Q: What chemical problem does this site pose for a binder?

A: The target, a bacterial DksA/TraR C4-type zinc finger domain-containing protein, presents helices on which leucines, isoleucines and a phenylalanine lie among acidic and basic side chains. A binder has to cover the greasy patches while accommodating both kinds of charge. All structures and changes in binding here are computed, not measured.

Q: The target sequence is: MDAAKIRQCEEKLLRRKDQIRAVLARIEKETRELTEERALDWLDQARDVSEVRLRDHLSEGYLDELEHIQMAFRRILAGGYGFCTACHEPIEARRLELFPATEFCSGCQATREALARAR

The starting minibinder, our first reference, is: SREERRERQKKRLRALLDEAEAASEESYEALSAIIDENEEAQGSDVEKYRAIKAKLRERLPGLSDRDVREIAQDIIWL

Backbone model:
């Protein structure tokens, strides 16, 4: 990849990172508001704990995506970006455009999802 | 795990700071200042990443383009 294409790929990943950080910041703010308003009300503690746990679960998905973005960013540096890590074939250009942090081509991604469901 | 990756990140940055210190006090101070300035910075990660790379090239001109990108990657993920 030439320097301009490297920069384009890096900036696309960083734009997605920014989006995720904004969502996580909103989730954190909402969680803080729940716990601050309910700190003095023992009867509502069970409900507030459930709402905090739901928000923690949503955050886990976004944190996982951040890790995938970081690994994709490292692949750009190492020269492996754009190739499926399972079959070593080029990842479809449209797939990379939609999912710039993807490790897998569409075929290998589908195989992994099928194996996960069969468990 | 995330914790293990974060610890490896911190270890890499400490090694970079140690290497800069071994080269010169000026290199250590430049790298440390870039890290601190990024923590204080406002703006998108795209803007921060561009700024980190520009500062590295200006203040540590002996770095290769690959080194600049590698160090900037380590800093932006702190």
């Amino acid at each position: 990849m030439d320097a301009a294409k490297i920069r384009q790929c890096e900036e696309k990943l960083l734009r997605r990172k920014d989006q995720i950080r904004a969502v996580l910041a909103r989730i954190e703010k909402e969680t803080r508001e729940l716990t601050e308003e309910r700190a003095l009300d023992w009867l509502d503690q069970a409900r507030d704990v459930s709402e905090v746990r739901l928000r923690d679960h949503l955050s886990e998905g976004y944190l996982d995506e951040l890790e995938h973005i970081q690994m994709a960013f490292r692949r750009i540096l190492a020269g492996g970006y754009g190739f499926c890590t399972a079959c070593h074939e080029p990842i479809e250009a449209r797939r990379l455009e939609l999912f710039p942090a993807t490790e897998f081509c569409s075929g290998c991604q589908a195989t992994r999802e099928a194996l996960a469901r069969a468990r | 795990s995330r914790e293990e990756r974060r610890e490896r990140q911190k270890k890499r940055l400490r090694a970079l700071l140690d290497e800069a210190e071994a080269a010169s006090e000026e290199s250590y101070e430049a790298l440390s200042a870039i890290i601190d300035e990024n923590e204080e910075a406002q703006g998108s990660d795209v803007e921060k990443y561009r700024a980190i790379k520009a500062k590295l090239r200006e203040r540590l001109p002996g770095l290769s383009d690959r080194d600049v990108r590698e160090i900037a990657q380590d800093i932006i993920w702190l």

Would you keep or drop a step that changes the binder's R to Q at position 50 and R to Y at position 66?

A: Drop it; predicted binding suffers. In helix 3, position 50 loses its salt bridge to target E11. In helix 4, Y66 still rests on target L77 but lacks the arginine's hydrogen bond to that backbone. Either loss could matter.

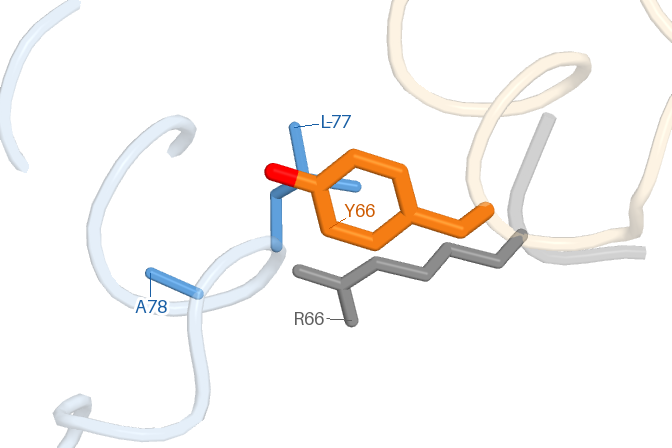
R to Y at binder position 66 beside target L77 and A78, with the old side chain gray, the new one orange and target residues blue. Each close-up shows one of several predicted models, with close polar atoms joined by dashes; the discussion ignores those that don't recur across predictions.

Q: Do Q to E at position 9 and I to Y at position 76 improve affinity?

A: No, predicted affinity drops sharply, and no reliable pose emerges. In the reference, Q9 of helix 1 hydrogen-bonds to target Q70, while I76 of helix 4 grazes target L14 and K17. Without a pose, the cause stays open.

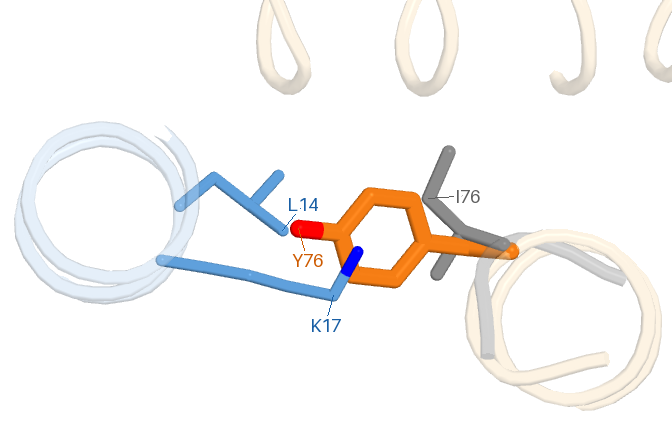
I to Y at position 76, overlaid on the earlier design's pose, with target L14 and K17.

Q: If Y to F at position 49 were adopted, would it be worth keeping?

A: No, modelled binding declines. This helix 3 ring still packs against target E10, L14 and F73, but its hydrogen bond to E10 goes with the hydroxyl. As this is a single change, that bond probably contributes.

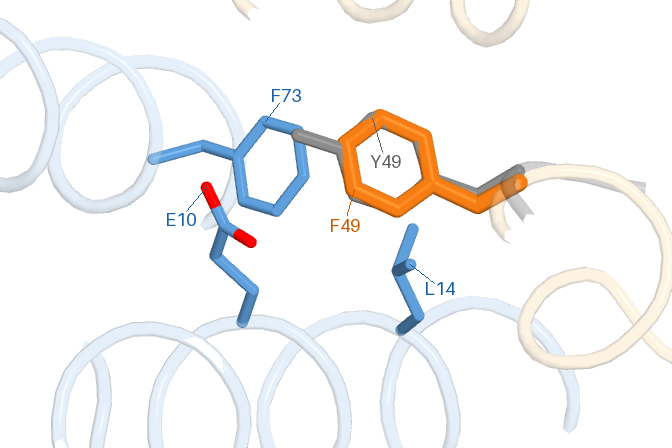
Y to F at position 49, with target E10, L14 and F73.

Q: Keep or drop V to A at position 46 with R to E at position 50?

A: Drop them; binding is predicted to suffer. In helix 3, the smaller A46 keeps target L14 but loses E11. Binder E50 cannot form the salt bridge to E11 and only brushes target R7. Both changes give up E11, so they cannot be judged separately.

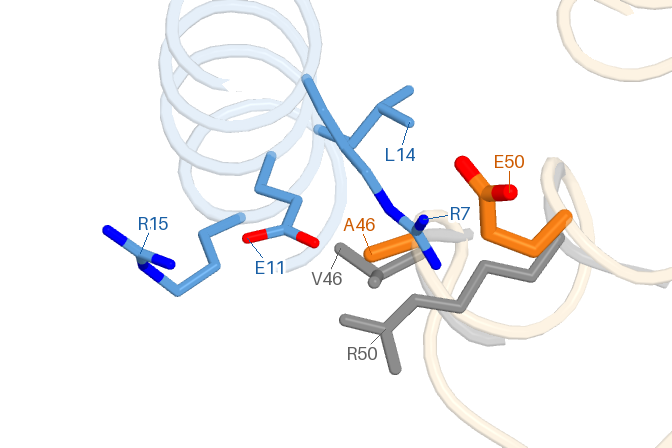
V to A at position 46 and R to E at position 50, with target R7, E11, L14 and R15.

Q: Is affinity improved by E to F at position 39, R to N at position 66 and I to V at position 76?

A: No, computed affinity falls steeply, with no dependable pose. Binder E39, in helix 2, has no stable target contact in the reference, R66 holds target L77, and I76 lies at the fringe. Those contacts do not single out a cause.

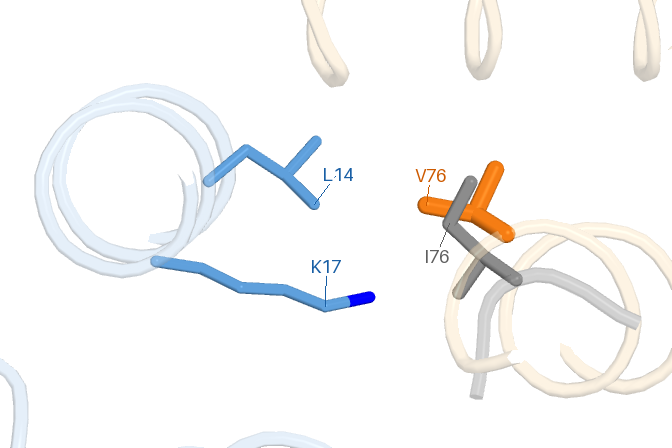
I to V at position 76, with target L14 and K17.

Q: Would R to N at position 66 with Q to F at position 73 be worth keeping?

A: Yes, predicted binding improves, and this becomes the reference. Binder N66 only skims target L77. In helix 4, position 73 gives up a hydrogen bond to the backbone of target F73, while the new ring packs against target Q70, F73 and R74. Extra nonpolar burial may be the benefit, though neither change is isolated. Elsewhere, binder R8 gains a salt bridge to target E67, and binder K53 loses one to E10.

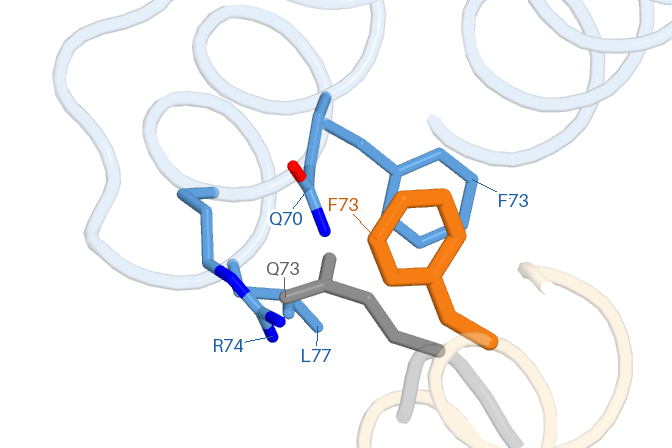
Q to F at position 73, with target Q70, F73, R74 and L77.

Q: Would you keep R to M at position 5, R to Y at position 69 and F to V at position 73?

A: Drop them; modelled binding suffers badly. Binder M5, in helix 1, loses the salt bridge to target E67, and Y69, in helix 4, loses the one to E10. Binder V73 reaches only target F73. Binder Y49 also leaves target E10 and F73, so the damage is widespread.

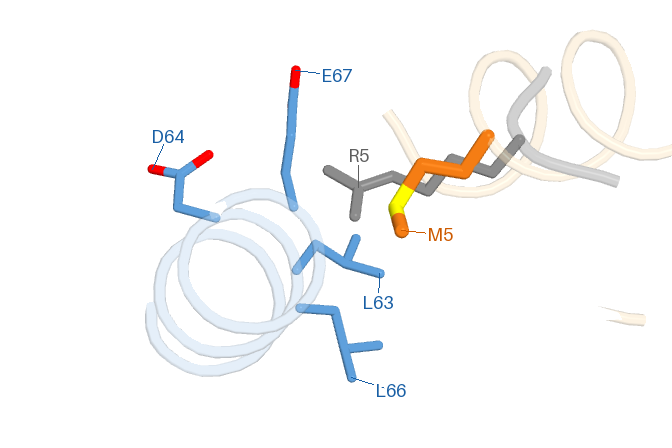
R to M at position 5, with target L63, D64, L66 and E67.

Q: Does V to I at position 46 improve affinity?

A: No, predicted affinity drops. The longer side chain keeps target L14 but trades E11 for R15, which suggests that valine fits this spot better.

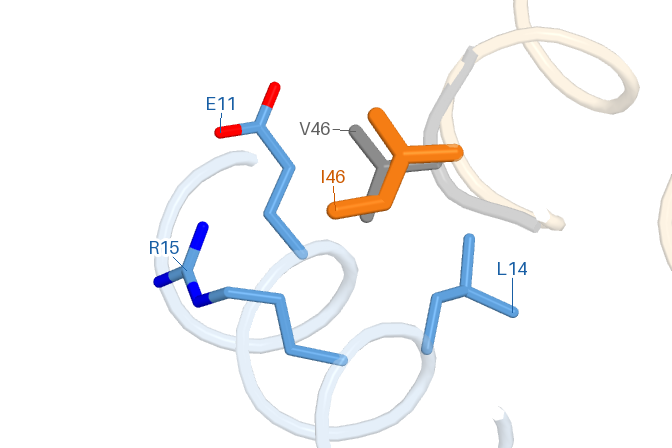
V to I at position 46, with target E11, L14 and R15.

Q: If R to S at position 69 and D to T at position 74 were adopted, would they be worth keeping?

A: No, computed binding declines greatly. Helix 4 loses two salt bridges, binder R69 to target E10 and binder D74 to target R74, along with most of R69's packing on target L77. Short, neutral side chains seem unable to replace these charge pairs.

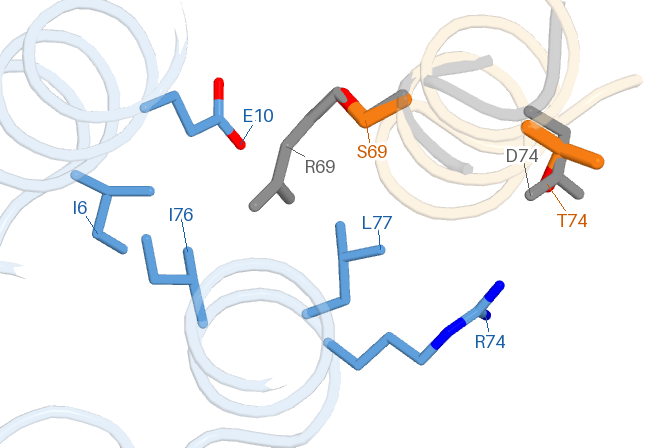
R to S at position 69 and D to T at position 74, with target E10, R74 and L77.

Q: Keep or drop D to S at position 45?

A: Keep it; predicted binding improves, making this the reference. The helix 3 aspartate forms salt bridges with target K17 and R21 but sits against the like-charged D18. Serine hydrogen-bonds to K17 and D18, keeps the backbone bond to D18 and packs on L14. A small, neutral hydroxyl apparently suits these mixed charges better, even at the cost of salt bridges.

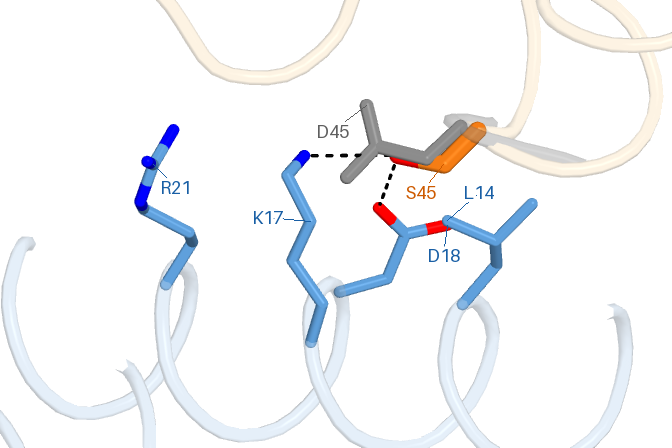
D to S at position 45, with target L14, K17, D18 and R21.

Q: Do R to N at position 12 and R to K at position 50 raise affinity?

A: No, modelled affinity drops a long way. The direct contacts do not explain it: in helix 1, N12 removes a like charge near target R74, and binder K50 keeps the E11 salt bridge. Binder Y49 does lose its hold on target E10, which may contribute.

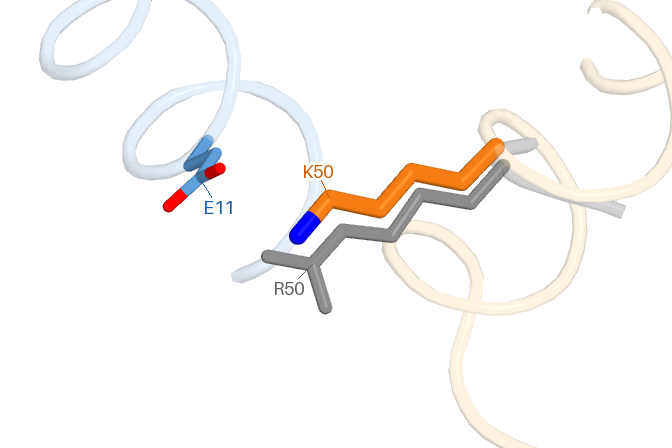
R to K at position 50, with target E11.

Q: Would S to N at position 45 be worth adopting?

A: No, predicted binding declines sharply. Asparagine still hydrogen-bonds to target D18 but loses K17 and L14, and binder Y49 comes away from target E10. Since serine outperforms both aspartate and asparagine, small size probably matters here.

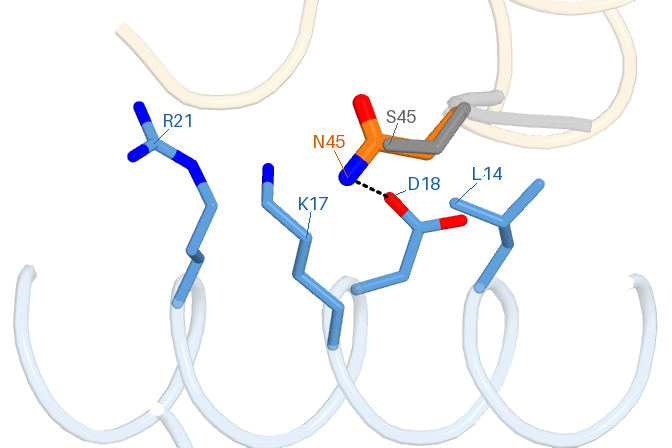
S to N at position 45, with target L14, K17, D18 and R21.

Q: Would you keep or drop R to Y at position 2, R to M at position 5 and W to Q at position 77?

A: Drop them; computed binding suffers. Helix 1 exchanges salt bridges to target E28, D64 and E67 for packing on L63 and L66. In helix 4, W77 covers target K17, L66, I69 and Q70, whereas glutamine merely brushes K17 and Q70. Lost charge pairs and lost burial are both plausible causes.

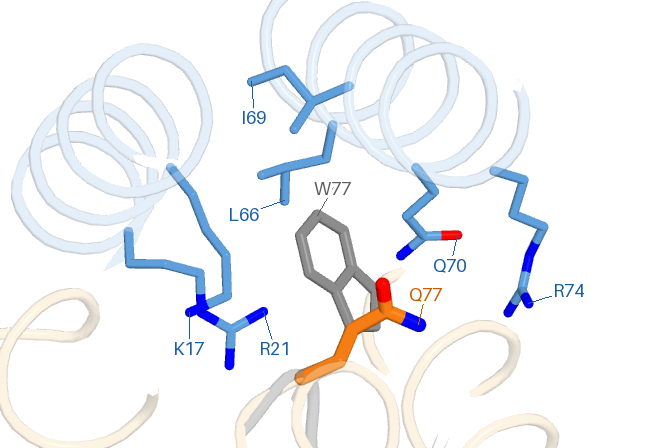
W to Q at position 77, with target K17, L66, I69 and Q70.

Q: Does affinity improve with R to H at position 2 and Y to I at position 49?

A: No, predicted affinity drops. Binder H2 lies against target E60 and L63 instead of pairing with E28. Binder I49 hardly reaches target L14, and both the ring's packing and its hydrogen bond to E10 are gone. That fits a preference for tyrosine, though position 2 may share responsibility.

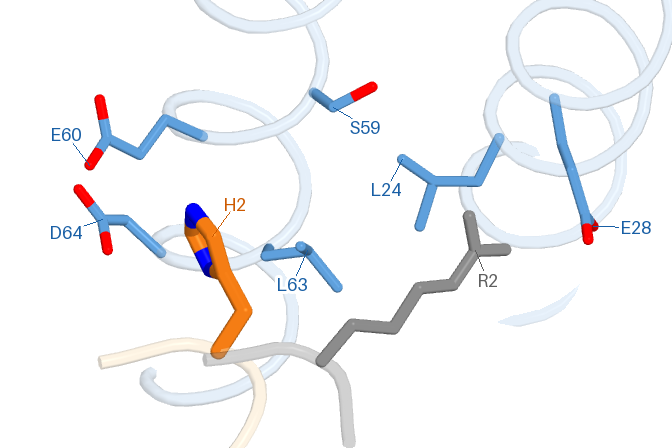
R to H at position 2, with target E28, E60 and L63.

Q: Would F to L at position 73, I to F at position 76 and W to Y at position 77 be worth keeping?

A: No, modelled binding declines severely, and no trustworthy pose is found. In the reference, these helix 4 residues together cover target L14, K17, L66, I69, Q70 and F73. Reshaping them all at once may spoil the fit.

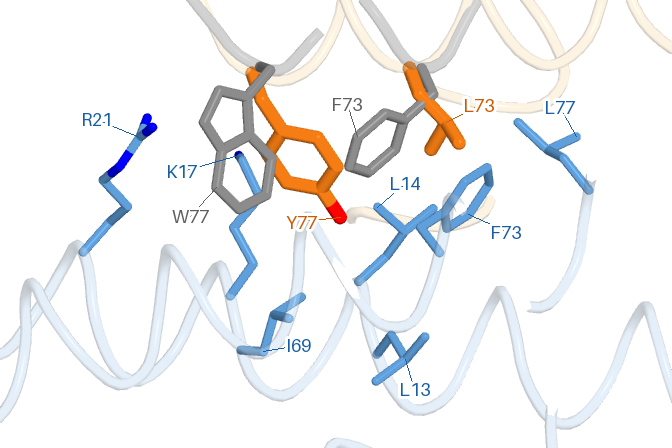
F to L at position 73 and W to Y at position 77, overlaid on the earlier design's pose, with target L14, K17, I69 and F73.

Q: Keep or drop S to D at position 44, E to A at position 70 and I to V at position 76?

A: Keep them; predicted binding improves, giving a new reference. The contacts do not explain the gain. Binder D44, in a loop, brings a like charge near target D18, while A70 and V76 in helix 4 loosen their packing on target L77 and L14, respectively.

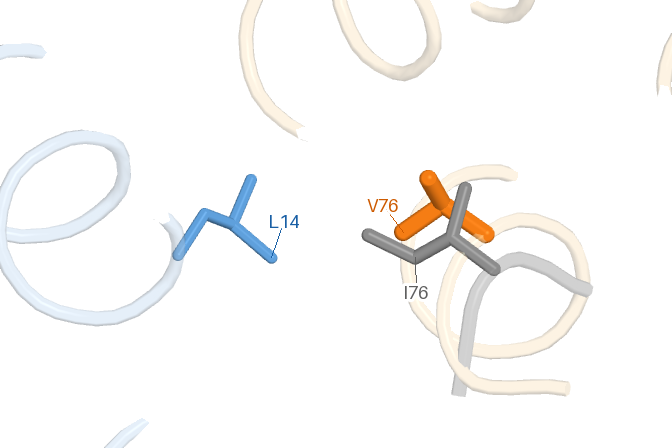
I to V at position 76, with target L14.

Q: Which design is best overall?

A: That reference, which carries D44, S45, N66, A70, F73 and V76. It is predicted to bind far better than the start, with a confidently modelled interface.

Its sequence is: SREERRERQKKRLRALLDEAEAASEESYEALSAIIDENEEAQGDSVEKYRAIKAKLRERLPGLSDNDVRAIAFDIVWL

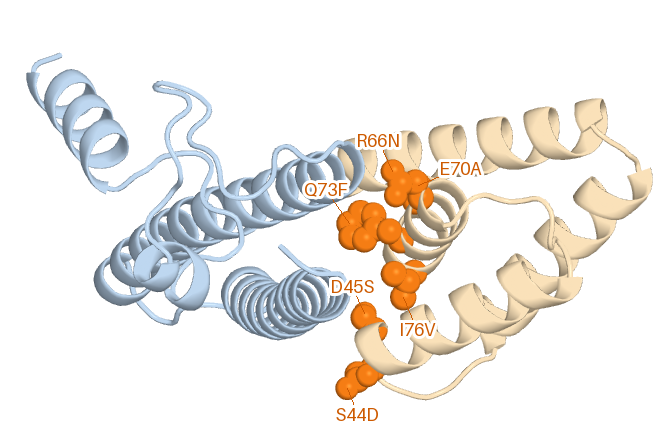
The final complex, with the target pale blue, the binder pale orange and side chains that differ from the start as orange spheres.

Q: What does this target want from a binder?

A: The predictions favor aromatic side chains over its nonpolar patch: binder Y49 on target L14 and F73 with its hydroxyl bonded to E10, binder F73 on those same two hydrophobic residues, and W77 against target L66 and I69. Serine at position 45 and valine at 46 are preferred to the alternatives tried.

Around that core, they favor complementary charges: binder R2 with target E28, R5 and R8 with E67, R50 with E11, R69 with E10, and D74 with R74. Support for these pairs, and for binder F73 and W77, comes from contacts and combined changes, so their individual worth is uncertain. The predictions argue against removing Y49's hydroxyl, enlarging positions 45 or 46, shrinking the aromatic side chains, or stripping away those salt bridges.